Scientist: The target is a SiaC family regulatory phosphoprotein domain-containing protein from Bacteroidota, possibly a single domain of it, and the binder is a 120-residue nanobody.

Target: MENISIKSSPETPYFPEVNFDSSTGICEIAGESYMEETYKFYLPLTTWIKEYISTIKKSIELNIKLIYLNTSSTKCILDILETLKDYEDDGGQVRVVWYYDKEDPDMIDEVEDFEAESGIKIELHELV

Starting design: QVQLQESGGGLVQPGGSLRLSCAASGSIFLILEMGWYRQAPGKQREQVATIALGEGPNYADSVKGRFTISRDNAKNTVYLQMNSLKPEDTAVYYCNAEYIDESEKTDDSWGQGTQVTVSS

A model of the two together, with the target as the first chain:
Amino acid sequence: MENISIKSSPETPYFPEVNFDSSTGICEIAGESYMEETYKFYLPLTTWIKEYISTIKKSIELNIKLIYLNTSSTKCILDILETLKDYEDDGGQVRVVWYYDKEDPDMIDEVEDFEAESGIKIELHELV
Amino acid sequence: QVQLQESGGGLVQPGGSLRLSCAASGSIFLILEMGWYRQAPGKQREQVATIALGEGPNYADSVKGRFTISRDNAKNTVYLQMNSLKPEDTAVYYCNAEYIDESEKTDDSWGQGTQVTVSS
Repeated sequence: MENISIKSSPETPYFPEVNFDSSTGICEIAGESYMEETYKFYLPLTTWIKEYISTIKKSIELNIKLIYLNTSSTKCILDILETLKDYEDDGGQVRVVWYYDKEDPDMIDEVEDFEAESGIKIELHELV
Repeated sequence: QVQLQESGGGLVQPGGSLRLSCAASGSIFLILEMGWYRQAPGKQREQVATIALGEGPNYADSVKGRFTISRDNAKNTVYLQMNSLKPEDTAVYYCNAEYIDESEKTDDSWGQGTQVTVSS
């Protein structure tokens, strides 16, 4: 399966940078996510994860370096986390790491809400 | 505005091969899907092959095993390798791309088409 690589720029700051690597199972979403066409952006990412789960069936590590998300992005991230939780419940190996900015401690509370809603364990690491 | 430019069409004998190219240019943030469609005289336009972000290729049953779609993400270009061509493959081939532009708008664009003729 093909990798996903989406670059962000100063002209398009509302879309995060994305790197999903099928050879390693290492997935990264970084930056800010406040676009209007949220579902259109995230659908390929969720689809990719489901295809990885159904075909490759190896470990997945999701590294989230989002410093801001709007309400619709929150729903899309939750859908991804629920997909990963289903995989873990079926015996898949999943690791979710959320990197937070120490100057935005409210993100820790948001991550705890994601953890409670999805049921998946999220490791908190400081973004350096 | 996004523009699509097809190339590689032509006249070929039955059993021959052609390779179509389609390059997308313009205000593109992210291409969600690219693909090839064809329309023969008196018929409706039909999907031939598509490739979407996060998915593998999808083919019409009539071309499976003979046609191969591929994508060069760095060039925003899609290719269609057409092998074992039959007279029934004669059509105008159109490229389509669905994308998010740099202004957050989702839209799609069509190329002008390239003629493929399979005849002895």

Numbering each chain sequentially rather than by an antibody scheme, how does the nanobody sit?

Colleague: Its Phe29 and Leu30 in CDR1 and Ile100 in CDR3 cover a hydrophobic patch formed by target Ile6, Phe15 and Phe41. CDR3 also reaches target Tyr14, Met35 and Glu36, and its Glu98 forms a salt bridge with target Lys40. CDR2 rests against target Ile4, Pro44 and Thr47. Every structure and outcome here comes from prediction, with nothing measured.

Scientist: Binder Thr106, in CDR3, lies against target Lys40. What does T106K do?

Colleague: The modelled interface deteriorates, and the mutant has no reliable placement. A long, positive side chain may be both crowded and repelled beside the target's lysine. The starting design remains the parent sequence, meaning the best so far, on which each mutant is built.

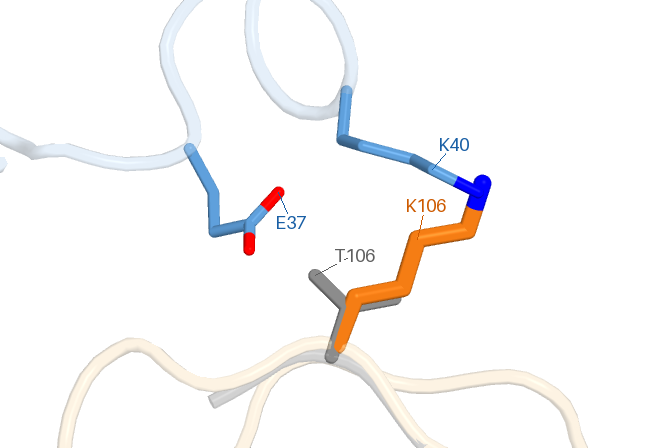
T106K overlaid on the parent's pose near target Glu37 and Lys40, with the old side chain gray, the new one orange and target residues blue. Dashes in these pictures mark polar contacts in a single prediction; the text counts only contacts that most of the models share.

Scientist: Binder Glu104, also in CDR3, touches target Tyr14, Phe15 and Met35 and hydrogen-bonds to the backbone of Glu36. How about E104F?

Colleague: It is inferior by the score, and its position on the target is uncertain. Phenylalanine might seem suited to those aromatic neighbours, but it adds bulk and cannot supply the hydrogen bond, either of which could matter.

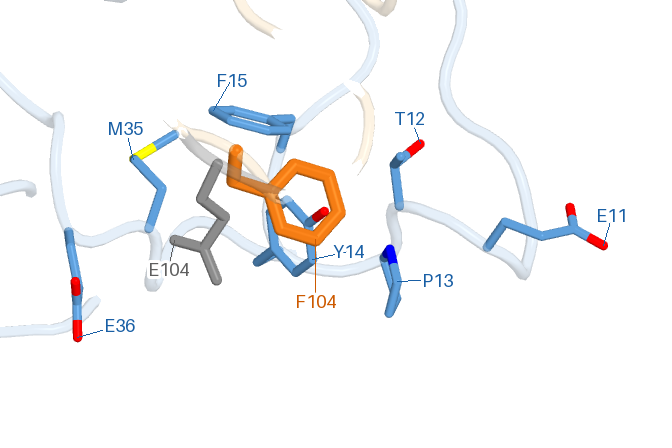
E104F overlaid on the parent's pose near target Tyr14, Phe15, Met35 and Glu36.

Scientist: In CDR1, Leu30 nestles against target Ile6 and Phe41. What happens with L30Q?

Colleague: The modelled interface deteriorates sharply, leaving no dependable arrangement to inspect. Glutamine is fairly similar in size, so the likely cost is burying a polar amide against hydrophobic side chains.

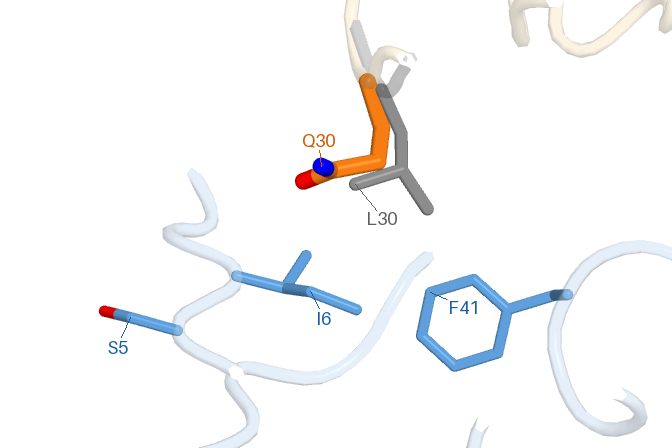
L30Q overlaid on the parent's pose near target Ser5, Ile6 and Phe41.

Scientist: And L30F, which keeps a hydrophobic residue against that same pair?

Colleague: That mutant is far inferior by the score, and it cannot be placed with confidence either. Hydrophobicity alone seems insufficient, as a broad, rigid ring may not fit where the branched leucine does.

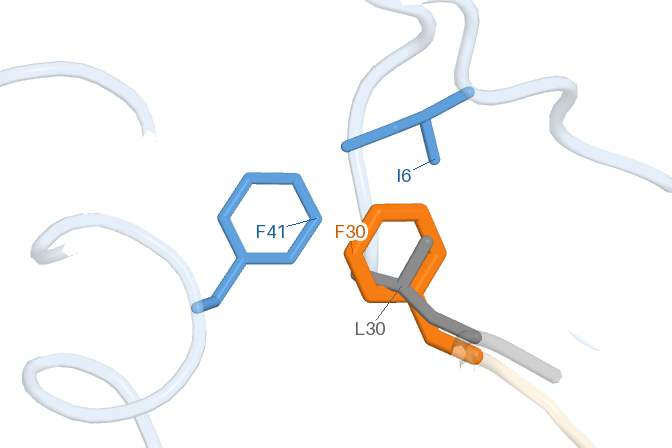
L30F overlaid on the parent's pose beside target Ile6 and Phe41.

Scientist: Back at binder Thr106, next to target Lys40, what about T106S?

Colleague: The modelled interface improves, and this becomes the parent sequence. Serine still touches Lys40, so the contacts do not explain the gain. Keeping the hydroxyl while shedding a methyl group may let the loop settle more easily.

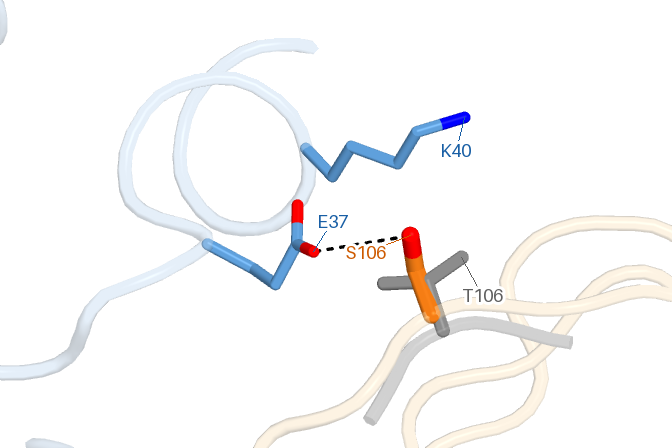
T106S beside target Glu37 and Lys40.

Scientist: With that serine now against target Lys40, how does S106L fare?

Colleague: By the score it is far inferior, and no trustworthy binding geometry emerges. Leucine is larger and has no hydroxyl, which probably suits neither the space nor the charged surroundings. Serine stays.

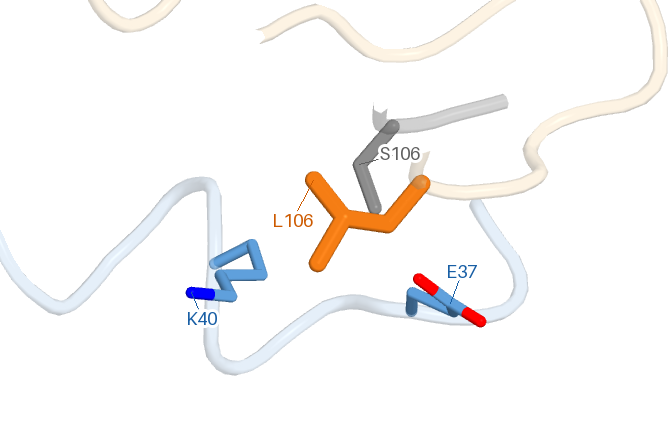
S106L with target Glu37 and Lys40.

Scientist: What does L30Y do where the binder's leucine meets target Ile6 and Phe41?

Colleague: It brings a large deterioration in the modelled interface, with the docking left unresolved. Taken with glutamine and phenylalanine, tyrosine suggests that this site depends on both the shape and the nonpolar character of leucine.

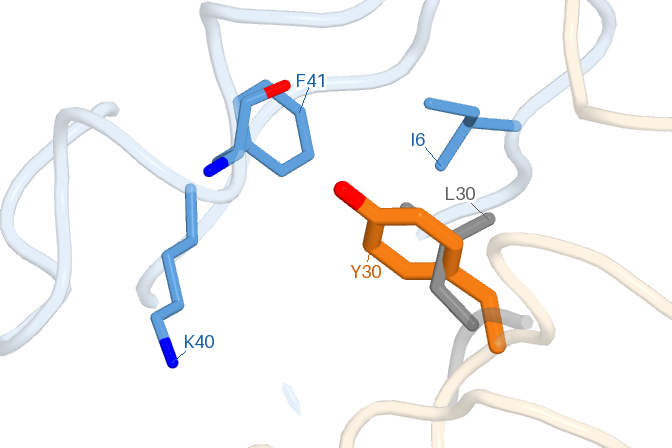
L30Y near target Ile6, Lys40 and Phe41.

Scientist: In the current parent sequence, CDR3's Glu102 has a backbone hydrogen bond to target Tyr14. What follows from E102L?

Colleague: This mutant is superior by the score, so the replacement is carried forward with T106S. The leucine only grazes target Glu11 and Thr12, and the hydrogen bond is absent, so new packing hardly accounts for it. Removing a negative charge near Glu11 is one possible benefit.

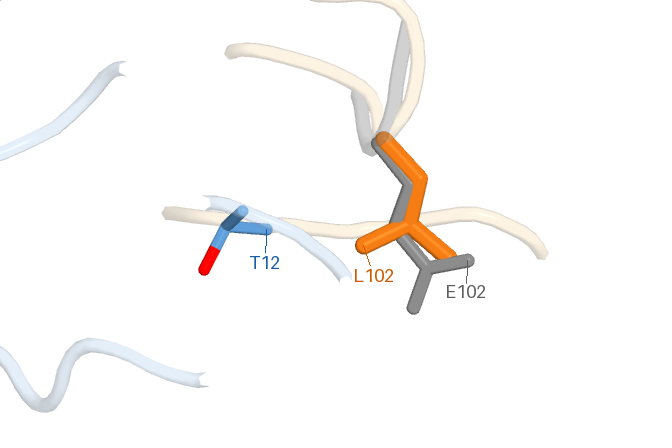
E102L beside target Thr12.

Scientist: Binder Phe29 sits among target Ile6, Thr12, Phe15 and Phe41. What if F29Y adds a hydroxyl?

Colleague: The modelled interface deteriorates. Tyrosine keeps the other partners but loses Ile6, and binder Ile100 loses a contact it has with target Lys40 in the parent sequence. Accommodating the hydroxyl may shift the ring and disturb nearby packing.

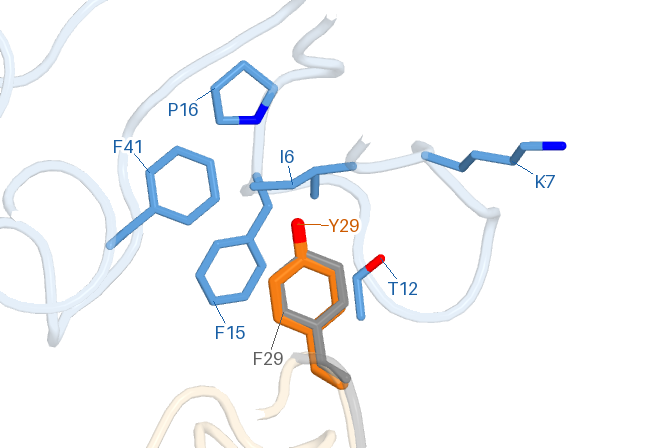
F29Y among target Ile6, Thr12, Phe15 and Phe41.

Scientist: Binder Ile100 itself touches target Phe15, Lys40 and Phe41. How does I100L compare?

Colleague: The score is essentially unchanged, so isoleucine stays. Leucine holds both phenylalanines and trades Lys40 for target Glu37. Binder Leu102 gains a backbone hydrogen bond to target Tyr14, while binder Glu104 comes close to the like-charged target Glu36. These shifts may offset one another, and either isomer seems able to cover the aromatic patch.

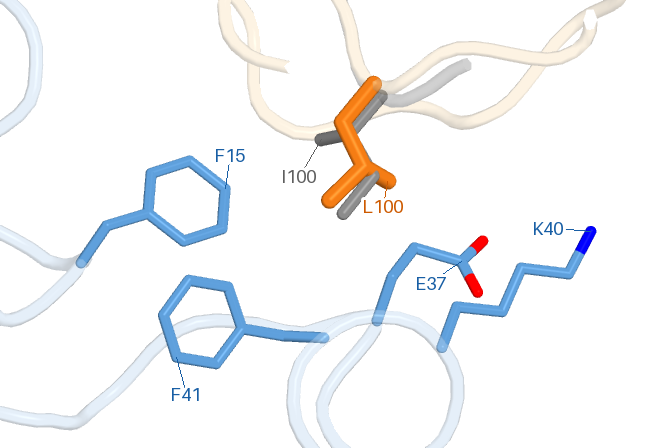
I100L with target Phe15, Glu37, Lys40 and Phe41.

Scientist: Binder Glu104 now leans on target Tyr14 and Phe15 and still bonds to the backbone of Glu36. What about shortening it with E104D?

Colleague: The modelled interface improves, and E104D joins the parent sequence. Aspartate contacts target Tyr14, Phe15, Met35 and Glu36, and hydrogen-bonds to the backbones of both Glu36 and Glu37. Backbone hydrogen bonds also appear from binder Leu102 to target Tyr14 and from binder Ser106 to target Glu37. The shorter side chain probably draws the loop closer, which seems to outweigh having Glu36's negative charge nearby.

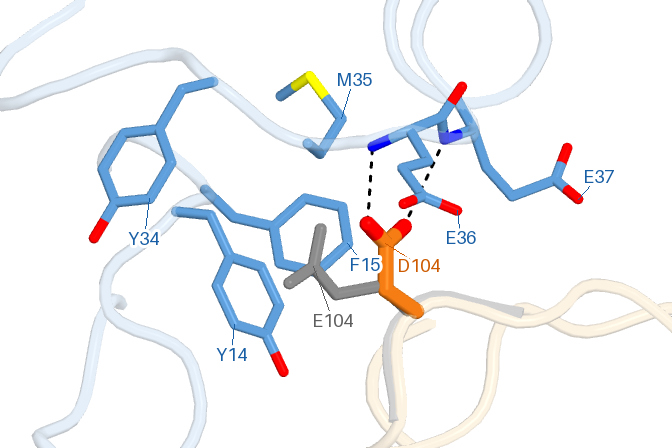
E104D among target Tyr14, Phe15, Met35, Glu36 and Glu37.

Scientist: Given that backbone bond between binder Leu102 and target Tyr14, what does L102P do?

Colleague: It comes out about level by the score, and leucine is retained. Proline just brushes target Glu11, Thr12 and Tyr14 without making the bond, and binder Ser106 loses its backbone bond to target Glu37. Neither bond therefore looks essential. Like leucine, proline keeps this position uncharged.

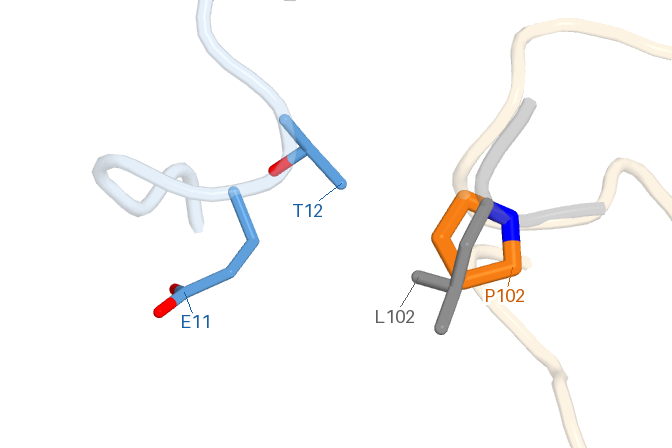
L102P near target Glu11 and Thr12.

Scientist: Binder Asp104 bonds to the target backbone at Glu36 and Glu37, alongside Tyr14 and Phe15. How does D104Y turn out?

Colleague: Far inferior by the score, with no convincing bound orientation. A bulky phenol is unlikely to fit where the compact carboxylate sits or to reproduce its hydrogen bonds.

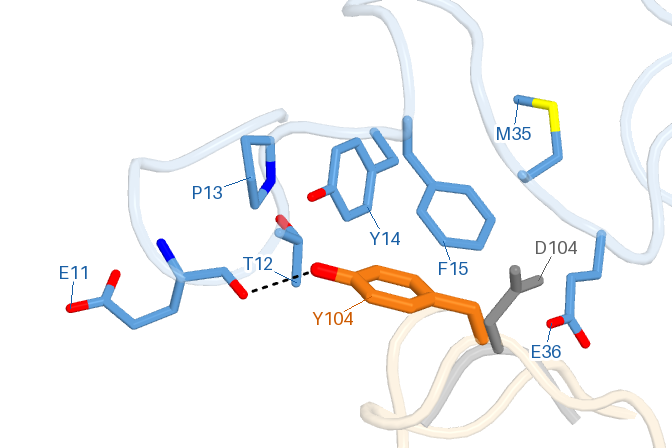
D104Y with target Tyr14, Phe15, Met35 and Glu36.

Scientist: Binder Ser106 now hydrogen-bonds to target Glu37 and lies against both it and Lys40. What about S106R?

Colleague: The modelled interface deteriorates greatly, and the contacts cannot be read reliably. Arginine could in principle pair with Glu37, but Lys40 is also close. Since lysine and neutral leucine lose here too, size is the simplest shared explanation.

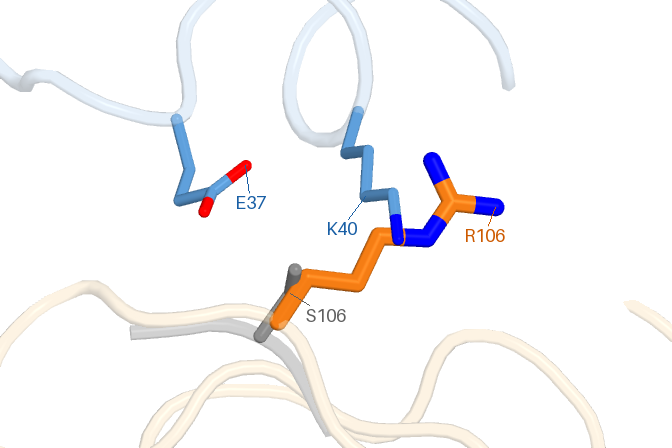
S106R overlaid on the parent's pose beside target Glu37 and Lys40.

Scientist: Leu32, in CDR1, also touches target Lys40 in this parent sequence. What is the effect of L32N?

Colleague: The mutant is inferior by the score. Asparagine keeps that contact and adds a hydrogen bond to the Lys40 backbone, but binder Leu30 loses touch with target Phe41. The new bond apparently fails to repay the lost hydrophobic packing.

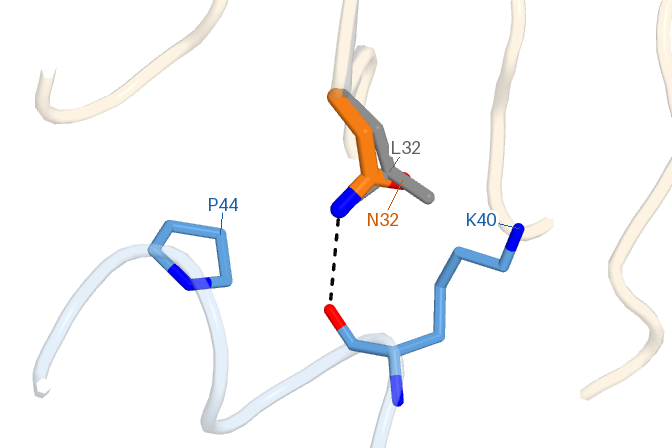
L32N near target Lys40 and Pro44.

Scientist: Suppose D104L removes the binder's charge beside target Glu36, where the aspartate bonds to the backbone?

Colleague: There is a steep deterioration in the modelled interface, and the nanobody's placement becomes doubtful. Leucine's side chain cannot accept hydrogen bonds. As with the aromatic replacements, losing the carboxylate seems to cost more than any relief from repulsion gains.

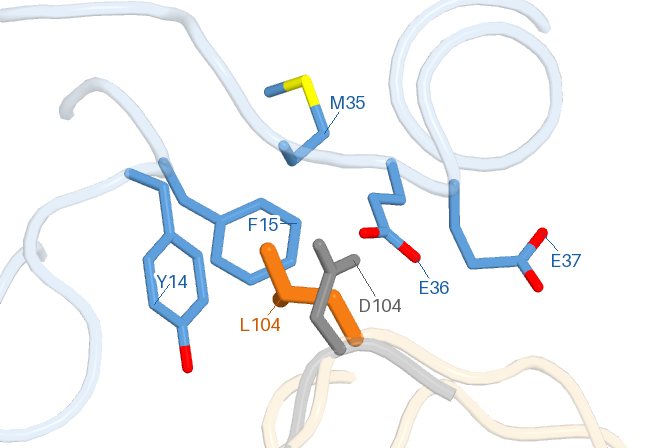
D104L overlaid on the parent's pose near target Tyr14, Phe15, Glu36 and Glu37.

Scientist: And I100K, where the binder's isoleucine meets target Phe15, Lys40 and Phe41?

Colleague: It scores as far inferior and yields no credible complex. Lysine would bring a charge onto the aromatic patch and close to another lysine, which may be why it is rejected where leucine is tolerated.

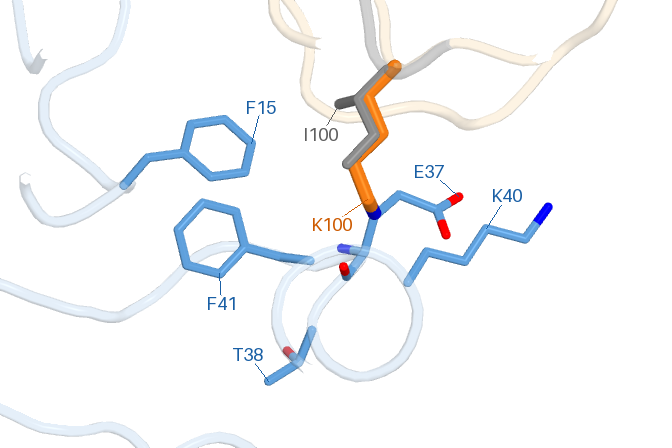
I100K overlaid on the parent's pose near target Phe15, Glu37, Lys40 and Phe41.

Scientist: What does F29W do to the binder ring that contacts target Ile6, Thr12, Phe15 and Phe41?

Colleague: The modelled interface deteriorates severely. Tryptophan keeps all those partners and even hydrogen-bonds to Thr12, though binder Ile100 again loses target Lys40. As with tyrosine, a larger ring may displace its neighbours, but the contacts do not explain so large a drop.

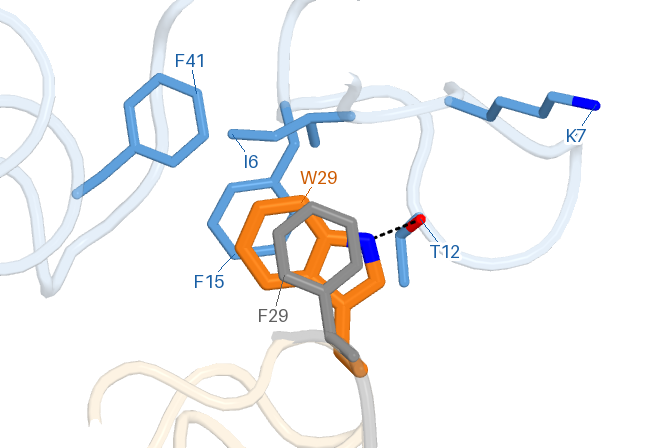
F29W among target Ile6, Thr12, Phe15 and Phe41.

Scientist: Which design comes out best overall?

Colleague: The one carrying E102L+E104D+T106S, all in CDR3. It is far superior to the start by the score, and its interface is predicted with confidence.

Final design: QVQLQESGGGLVQPGGSLRLSCAASGSIFLILEMGWYRQAPGKQREQVATIALGEGPNYADSVKGRFTISRDNAKNTVYLQMNSLKPEDTAVYYCNAEYIDLSDKSDDSWGQGTQVTVSS

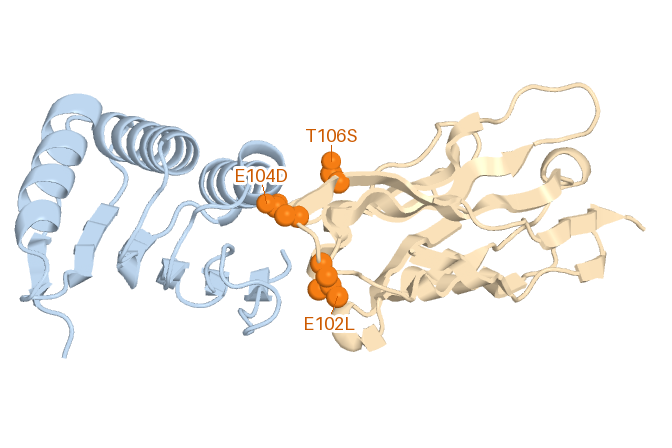
The whole final complex, with the target pale blue, the binder pale orange and the side chains that differ from the start as orange spheres.

Scientist: So what does this target want from a binder?

Colleague: The predictions favor a closely fitted hydrophobic cover over target Ile6, Phe15 and Phe41. On the binder, that means phenylalanine at 29, leucine at 30, and isoleucine or leucine at 100, with Leu32 alongside against target Lys40.

Beside that patch, they favor small polar binder residues: aspartate at 104 to bond with the target backbone at Glu36 and Glu37, and serine at 106 to fit against target Glu37 and Lys40. Binder position 102 is more permissive, with leucine preferred to glutamate and proline about as good as leucine.

The final model also has binder Leu53 against target Ile4 and Pro44, binder Glu55 against target Thr47, and salt bridges from binder Glu98 and framework Arg71 to target Lys40 and Glu2, respectively. No mutant tests their importance.

The predictions disfavor larger rings at binder position 29, aromatics or glutamine at 30, asparagine at 32, lysine at 100, hydrophobic or aromatic residues at 104, and bulky ones at 106. An added hydrogen bond is not favored when it comes at the expense of neighbouring packing.